# Editing a nanobody against the Fe2+ transport system protein A of Rhodospirillales

Target sequence: MLVKGGQLLKVIEGTDVPTLASLKKGEQGYIREIGGDSTLKRKLLSMGIVKGVQVSVSHTAPLGDPRIYTLLGYDLSLRNDEAQTITVDLTKD

Starting nanobody, numbered sequentially along the chain: QVQLVESGGGLVQPGGSLRLSCAASGSTLIPNFMGWYRQAPGEQRESVASMNSAGIAFYADSVKGRFTISRDNAKNTVALQMNSLKPEDTAVYYCHAIIIDDDDGTFYWGQGTQVTVSS

Computed backbone of the complex, before any changes:
Amino acid sequence: MLVKGGQLLKVIEGTDVPTLASLKKGEQGYIREIGGDSTLKRKLLSMGIVKGVQVSVSHTAPLGDPRIYTLLGYDLSLRNDEAQTITVDLTKD
Amino acid sequence: QVQLVESGGGLVQPGGSLRLSCAASGSTLIPNFMGWYRQAPGEQRESVASMNSAGIAFYADSVKGRFTISRDNAKNTVALQMNSLKPEDTAVYYCHAIIIDDDDGTFYWGQGTQVTVSS
């Protein structure tokens, strides 16, 4: 489903490829690919969500959404529907 | 080809100071982020400090108040002034840069420079 402002979430949800949203508190990953529409992708890139960047989950809200992620020395709040468009590698290599 | 070159590492006594420098060459674009991470033997790599192109700085809690990051966007350089150094600051320090070109972003990092804090 590809729509400007009405995002197409690629078939990432429910696959074996982990996403940023699938990481648990204290877990970390390395950005692999950014899905979603061009507006979301551009926003995420500007915040440092770029292939190879290390990101960890610092804590979660009481309702589990949004979650706080740490990258590049700062904390970034992402909603789960944003974070699930971002695939991660669990190892650097 | 983009290359990052670090300099300024060395051996200092506890309480001393060092200034690291890094230049990003091979790109006409101003990096959207430049910064430093470090890795001590047997430990995970950790972010130390970064600065976006607007000059907003971010620091790890362990270095706040002691380290200062600065950039010169005209030269695509970043520096890290490290004051009040402690033995636990001993690590290889790696410069990094994030360059965004339209809808594409690339993460670059250097070969590292050794910082040793020991009496």
């Amino acid at each position: 489903m590809l729509v400007k402002g009405g995002q197409l979430l690629k078939v990432i949800e429910g696959t074996d490829v982990p996403t940023l949203a699938s990481l648990k508190k204290g877990e970390q990953g390395y950005i692999r690919e950014i899905g979603g529409d061009s507006t979301l992708k551009r926003k995420l890139l500007s915040m440092g969500i770029v292939k190879g960047v290390q990101v960890s989950v610092s804590h979660t809200a009481p309702l589990g959404d949004p979650r706080i992620y740490t990258l590049l020395g700062y904390d970034l709040s992402l909603r789960n529907d944003e974070a699930q468009t971002i695939t991660v590698d669990l190892t650097k290599d | 080809q983009v290359q990052l070159v670090e300099s300024g590492g060395g051996l200092v006594q506890p309480g001393g100071s060092l200034r690291l420098s890094c230049a990003a060459s091979g790109s006409t674009l101003i990096p959207n982020f430049m910064g430093w991470y470090r890795q001590a033997p047997g430990e995970q790599r950790e972010s130390v400090a970064s600065m976006n192109s607007a000059g907003i700085a971010f620091y790890a809690d362990s270095v706040k108040g002691r380290f200062t990051i600065s950039r010169d966007n005209a030269k695509n350089t970043v520096a890290l002034q490290m004051n009040s150094l402690k033995p636990e600051d001993t690590a290889v320090y790696y410069c990094h840069a994030i360059i965004i070109d339209d809808d594409d972003g690339t993460f670059y990092w250097g070969q590292g420079t050794q910082v040793t804090v020991s009496s």

All structures here are computed, and every gain, loss or tie in binding is a prediction, not a measurement.

## Step 1: Phe33→Leu + Asp102→Gln

This pair is predicted to bind far worse than the starting design. Phe33, in the binder's CDR1, normally lies against the target's Met47, Gly48 and Leu72, while Asp102 in CDR3 has no consistent partner. The variant cannot be placed reliably on the target, so its contacts are unknown. Losing the ring is the likelier cause, since leucine is hydrophobic but offers no broad, flat face.

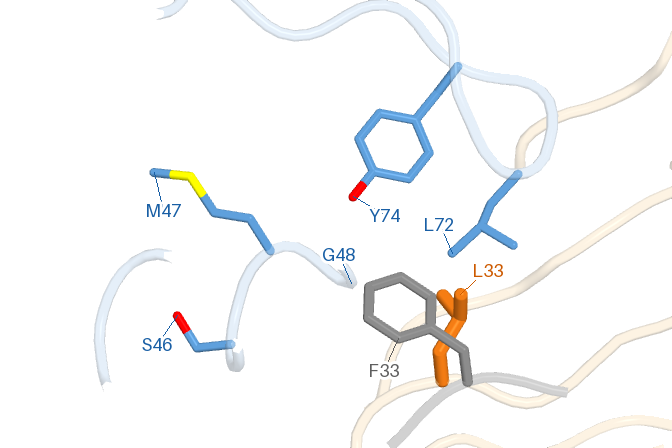
Phe33→Leu near the target's Met47, Gly48 and Leu72, with the old side chain in gray, the new one in orange and target residues in blue. Only one of the repeated predictions is pictured each time, with dashes for its possible hydrogen bonds; the description keeps to bonds found in a majority of the models.

## Step 2: Phe33→Gly + Phe58→Leu + Asp103→Glu

The variant scores far below the starting design, and again no dependable binding mode emerges. Glycine removes the side chain that covered the target's Met47, Gly48 and Leu72. In CDR2, leucine replaces the ring that rested against the target's Tyr74. Glutamate keeps the charge that Asp103 used to pair with the target's Arg42, so I suspect the two lost rings more.

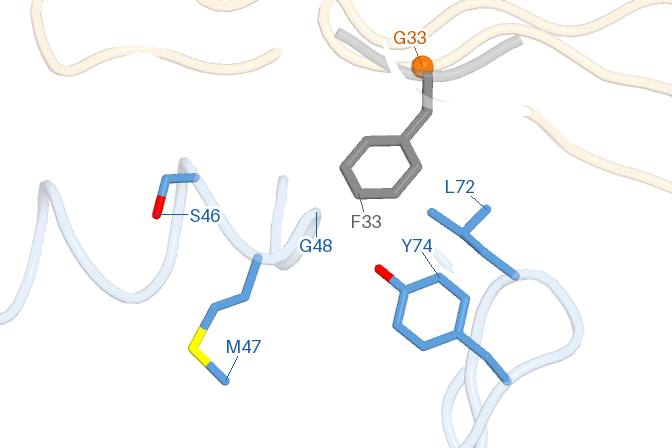
Phe33→Gly with the target's Met47, Gly48, Leu72 and Tyr74.

## Step 3: Asp102→Gly + Thr106→Gln

These CDR3 edits are predicted to be harmless but bring no clear gain, so the starting design remains the current lead. Position 102 has no lasting contact either way, and Gln106 only grazes the target's Val50, as threonine did. The binder's Ile98 picks up a contact with the target's Gly48. Asp102 looks dispensable here, which strengthens the case against Phe33→Leu in step 1.

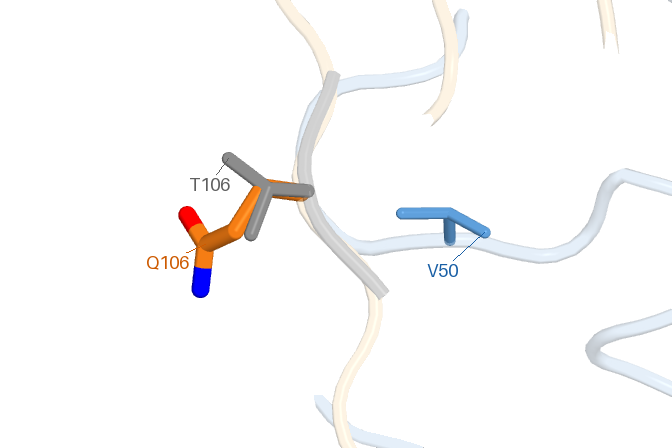
Thr106→Gln beside the target's Val50.

## Step 4: Ser50→Asn + Phe58→Leu + Ile98→Lys

This combination comes out far behind in the prediction, with no trustworthy placement on the target. In the current lead, Ser50 in CDR2 hydrogen-bonds to the backbone of the target's Leu72, Phe58 meets Tyr74, and Ile98 sits against the target's Val50, Val53 and Leu72. Putting lysine's charge among those nonpolar side chains is probably costly, though either CDR2 edit could contribute.

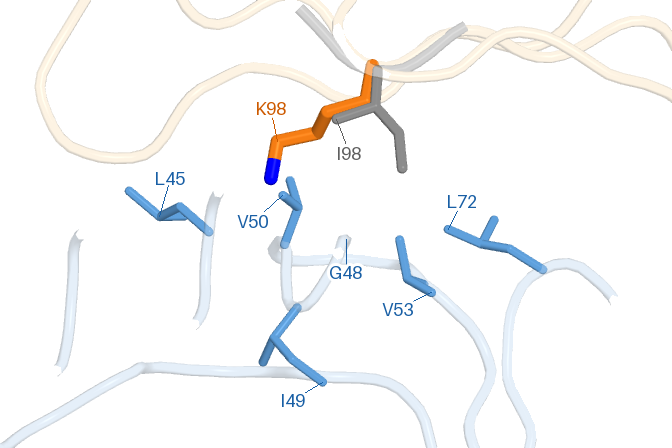
Ile98→Lys laid onto the earlier design's pose, near the target's Val50, Val53 and Leu72.

## Step 5: Phe58→Arg + Ile100→Glu + Phe107→His

Together these are predicted to be severely damaging, and the variant's position on the target is uncertain. Phe58 formerly covered the target's Tyr74, Ile100 met the helix residue Leu45, and Phe107 lay over the strand residues Gly52 and Val53. All three become charged or polar. That suggests the surface prefers nonpolar partners, without showing which edit costs most.

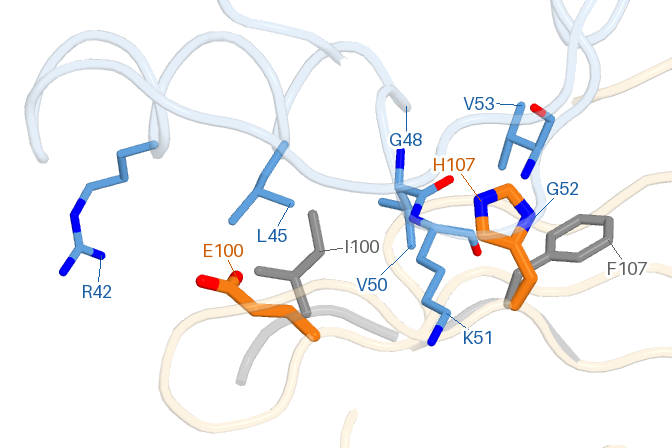
Phe107→His and Ile100→Glu laid onto the earlier design's pose, with the target's Leu45, Gly52 and Val53.

## Step 6: Thr106→Tyr + Phe107→Leu

This pair scores above the starting design and becomes the current lead. Leu107 keeps contact with the target's Gly52 and Val53, so a ring is not essential there. Tyr106, like threonine, only brushes the target's Val50. Elsewhere, the binder's Phe33 now reaches the target's Tyr74, while Ile98 loses Val53. A small shift in seating may help, but the contacts offer no clear explanation.

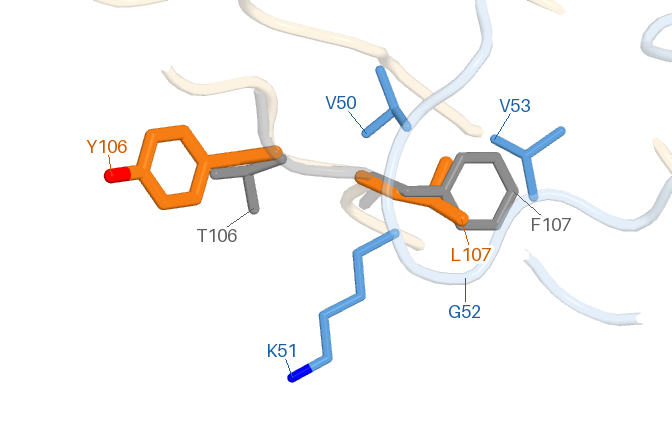
Phe107→Leu and Thr106→Tyr beside the target's Val50, Gly52 and Val53.

## Step 7: Ser50→Val + Ile100→Val

The two valines are predicted to be helpful, and both are carried forward. Val100 still meets the target's Leu45 with one carbon fewer. The binder's Val50 gives up serine's hydrogen bond to the target's Leu72 backbone and has only a light touch on that residue. The binder also loses a hydrogen bond from Ser47 to the target's Gly73 backbone, and a contact between His96 and the target's Leu72.

These losses do not explain a gain. They do suggest that neither hydrogen bond is required, perhaps because such bonds largely replace ones already made with water.

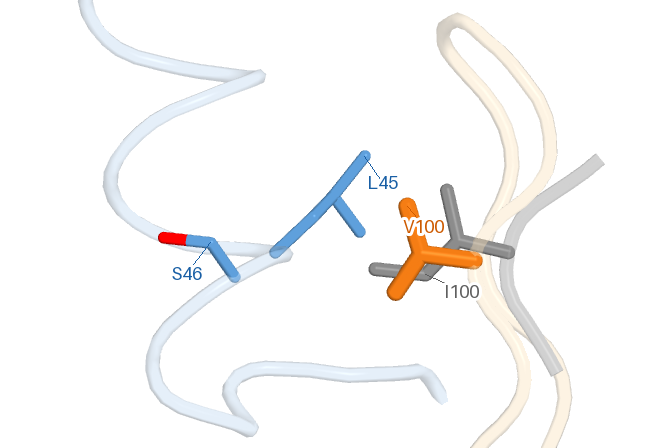
Ile100→Val next to the target's Leu45 and Ser46.

## Step 8: Phe58→Trp + Ile98→Val

The variant is predicted to bind better and takes over as the current lead. The partners stay the same: Trp58 rests against the target's Tyr74, and Val98 against the target's Val50 and Leu72. Tryptophan may cover the tyrosine more fully, or the shorter valine may fit more comfortably. With both edits made at once, neither can take the credit.

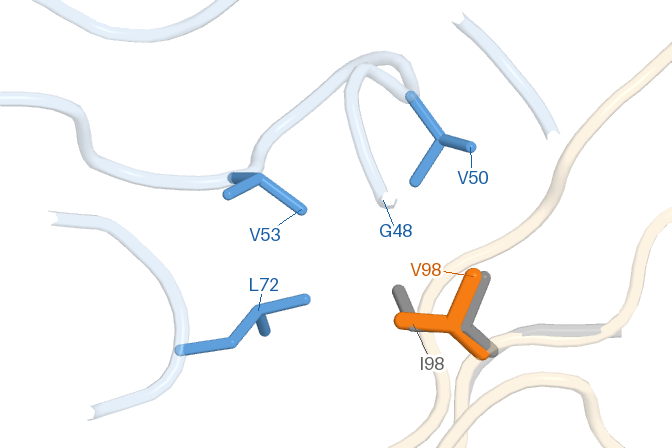
Ile98→Val among the target's Gly48, Val50, Val53 and Leu72.

## Step 9: Trp58→Ile + Val98→Lys

This pair scores far below the current lead and yields no credible docked structure. It removes the ring facing the target's Tyr74 and puts a charge where valine met the target's Val50 and Leu72. Step 4 made similar edits with a similar result, which fits a need for nonpolar contact at 98, an aromatic at 58, or both.

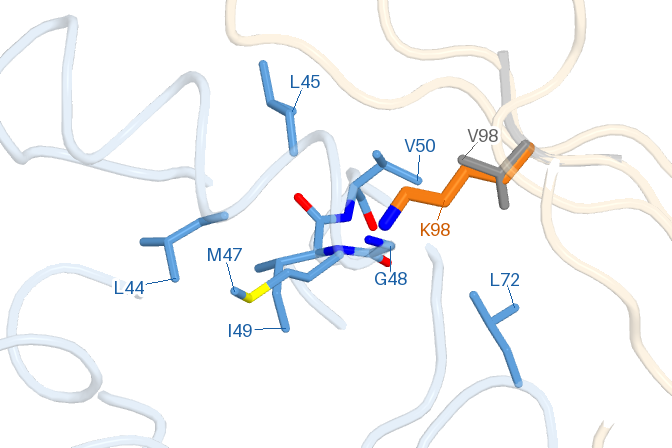
Val98→Lys laid onto the earlier design's pose, near the target's Leu45, Val50 and Leu72.

## Step 10: Asp103→Glu + Tyr106→Trp + Leu107→Tyr

These three edits come out ahead in the prediction and join the current lead. Asp103 had a salt bridge to the target's Arg42 and a backbone hydrogen bond to Lys41. The longer Glu103 loses that backbone bond but keeps the salt bridge, hydrogen-bonds to Ser38, and lies along Ser38, Lys41 and Arg42 of the target's helix.

Tyr107 spans the target's Gly52, Val53 and Leu72, whereas leucine in the preceding lead reached only Val53. Trp106 stays marginal beside the target's Val50, and the binder's own Val50 settles against the target's Leu72. The broader contacts at 103 and 107 are both plausible sources of the gain.

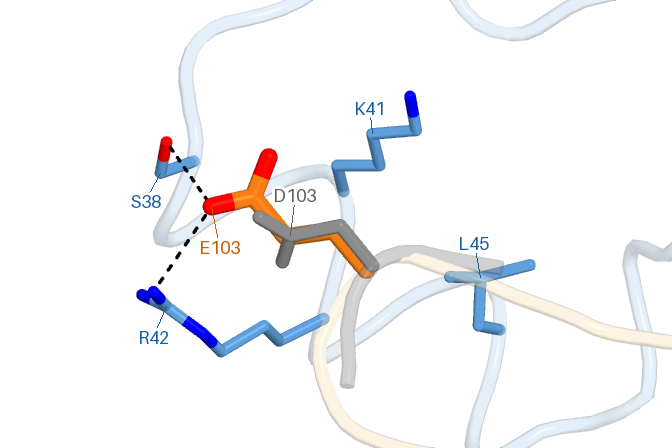
Asp103→Glu with the target's Ser38, Lys41, Arg42 and Leu45.

## Step 11: Gly105→Ser + Tyr107→Ser

The two serines are predicted to be highly damaging. Ser107 loses the target's Gly52, Val53 and Leu72 and merely skims Lys51. Ser105 makes firmer contact with the target's Val50 than glycine, which only brushed it and Leu45, while the binder's Val50 loses the target's Gly73. The uncovered patch at 107 is the most evident explanation, although replacing glycine could also strain CDR3.

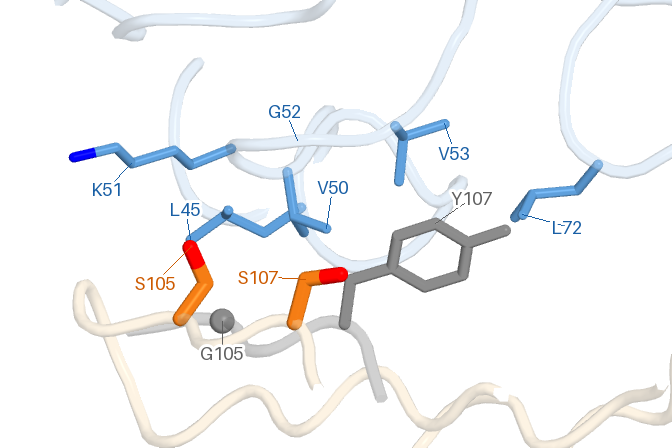
Tyr107→Ser and Gly105→Ser near the target's Val50, Lys51, Gly52, Val53 and Leu72.

## Step 12: Phe33→His + Gly105→Ala

This variant falls far behind in the prediction, and its binding mode is unresolved. Phe33 was touching the target's Met47, Gly48, Leu72 and Tyr74, and histidine's smaller, more polar ring is probably a poor substitute. Gly105 had only faint contacts, but it has now been replaced in two large losses, so its backbone flexibility may matter too.

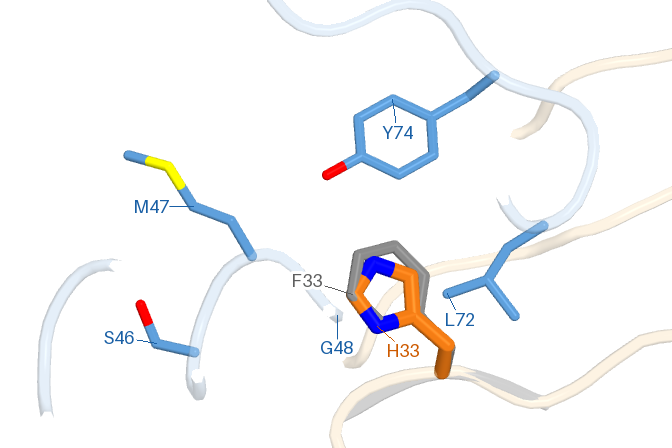
Phe33→His laid onto the earlier design's pose, with the target's Met47, Gly48, Leu72 and Tyr74.

## Step 13: Trp58→Ile + Tyr107→Phe

The pair is predicted to bind worse than the current lead. Ile58 still touches the target's Tyr74, and Phe107 keeps Gly52, Val53 and Leu72. However, the binder's Val50 loses the target's Leu72 and Gly73, so the smaller residue at 58 may seat CDR2 less well. The binder's framework Arg45 also moves away from the target's like-charged Lys92, which is evidently not enough to compensate.

Ile58 also appeared in step 9. The milder loss here points to Lys98 as a major cause of that larger drop.

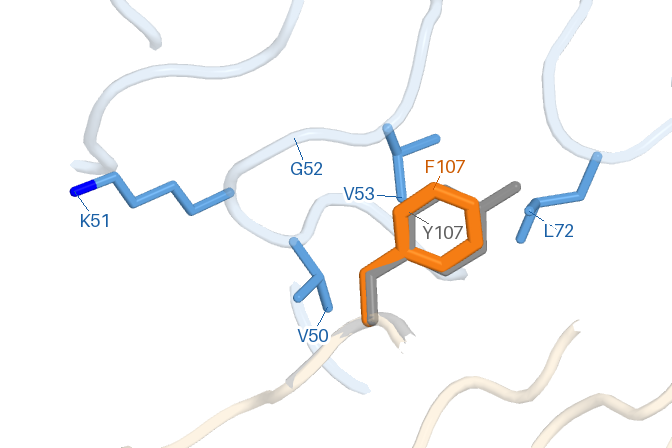
Tyr107→Phe beside the target's Gly52, Val53 and Leu72.

## Step 14: Asn32→Pro + Val98→Leu + Tyr107→Phe

This set is predicted to be strongly harmful. Pro32 in CDR1 sits closer against the target's Ser46 than asparagine did, and Glu103 gains a backbone hydrogen bond to the target's Lys41. But Leu98 keeps only the target's Val50, and Phe107 loses Gly52. The binder's Arg45 again leaves the target's Lys92.

The striking change is at the target's Leu72, which loses contact with binder positions 33, 50 and 98 at once. Proline may distort CDR1, or leucine's different branching may disturb the fit.

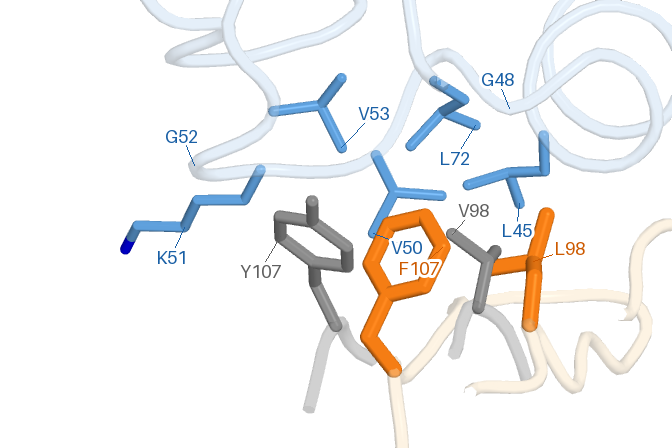
Tyr107→Phe and Val98→Leu with the target's Val50, Gly52, Val53 and Leu72.

## Step 15: Phe33→Met + Trp58→Phe + Asp102→Trp

The variant scores below the current lead. Met33 retains the target's Leu72 and Tyr74 but not Met47 or Gly48. Phe58 still meets the target's Tyr74, yet the binder's Val50 loses the target's Leu72 and Gly73, as it did with Ile58. Asp102 forms a salt bridge with the target's Arg42 in the current lead, and tryptophan replaces that with uncharged contact. Any of these losses could matter.

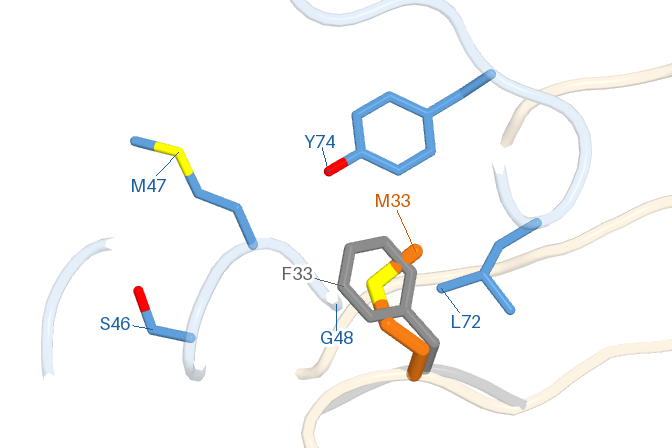
Phe33→Met near the target's Met47, Gly48, Leu72 and Tyr74.

## Step 16: Phe33→Trp + Asp104→Glu

These edits are predicted to be tolerated, scoring about level with the current lead, and are not carried forward. Trp33 keeps the target's Met47, Leu72 and Tyr74, loses Gly48, and adds a hydrogen bond to the Ser46 backbone. Position 104 in CDR3 remains at the fringe of the target's Leu45. Tryptophan is the only replacement for Phe33 to appear without a loss, consistent with a need for a large, mostly nonpolar ring.

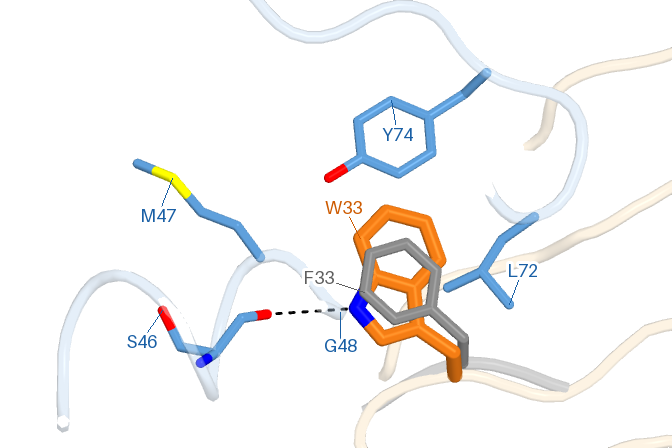
Phe33→Trp with the target's Ser46, Met47, Gly48, Leu72 and Tyr74.

## What this target wants from a binder

The best design is the one from step 10. It has a confidently modelled interface and is predicted to bind far better than the start. It carries Ser50→Val + Phe58→Trp + Ile98→Val + Ile100→Val + Asp103→Glu + Thr106→Trp + Phe107→Tyr.

Final sequence: QVQLVESGGGLVQPGGSLRLSCAASGSTLIPNFMGWYRQAPGEQRESVAVMNSAGIAWYADSVKGRFTISRDNAKNTVALQMNSLKPEDTAVYYCHAVIVDDEDGWYYWGQGTQVTVSS

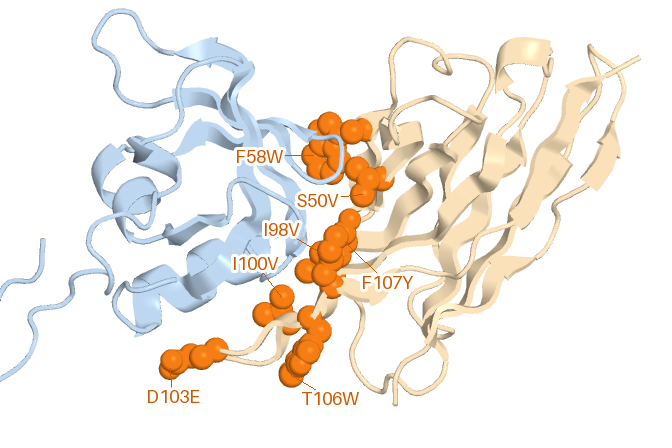
The final complex, with the target in pale blue, the binder in pale orange and side chains that differ from the start as orange spheres.

The predictions favor a nonpolar cluster around the target's Leu72, formed by binder positions 33, 50, 96, 98 and 107. Position 33 does best with phenylalanine or tryptophan, which also reach the target's Met47 and Tyr74. Tryptophan is favored at 58, facing Tyr74. Compact valines suit 50, 98 and 100, with the last meeting the target's Leu45. Position 107 needs enough bulk to cover the target's Gly52 and Val53, and the best design does this with tyrosine.

At the target's helix, the predictions favor acidic residues near Arg42, notably Glu103, supported by Asp102. Binder positions 104 and 106 make little direct contact and appear more permissive.

Large predicted losses accompany lysine or leucine at 98, glutamate at 100, serine or histidine at 107, and glycine, leucine or histidine at 33. Non-aromatic residues at 58, proline at 32 and replacements for Gly105 also appear only in lower-scoring designs. Since every step combines edits, these patterns are firmer than the verdict on any single residue.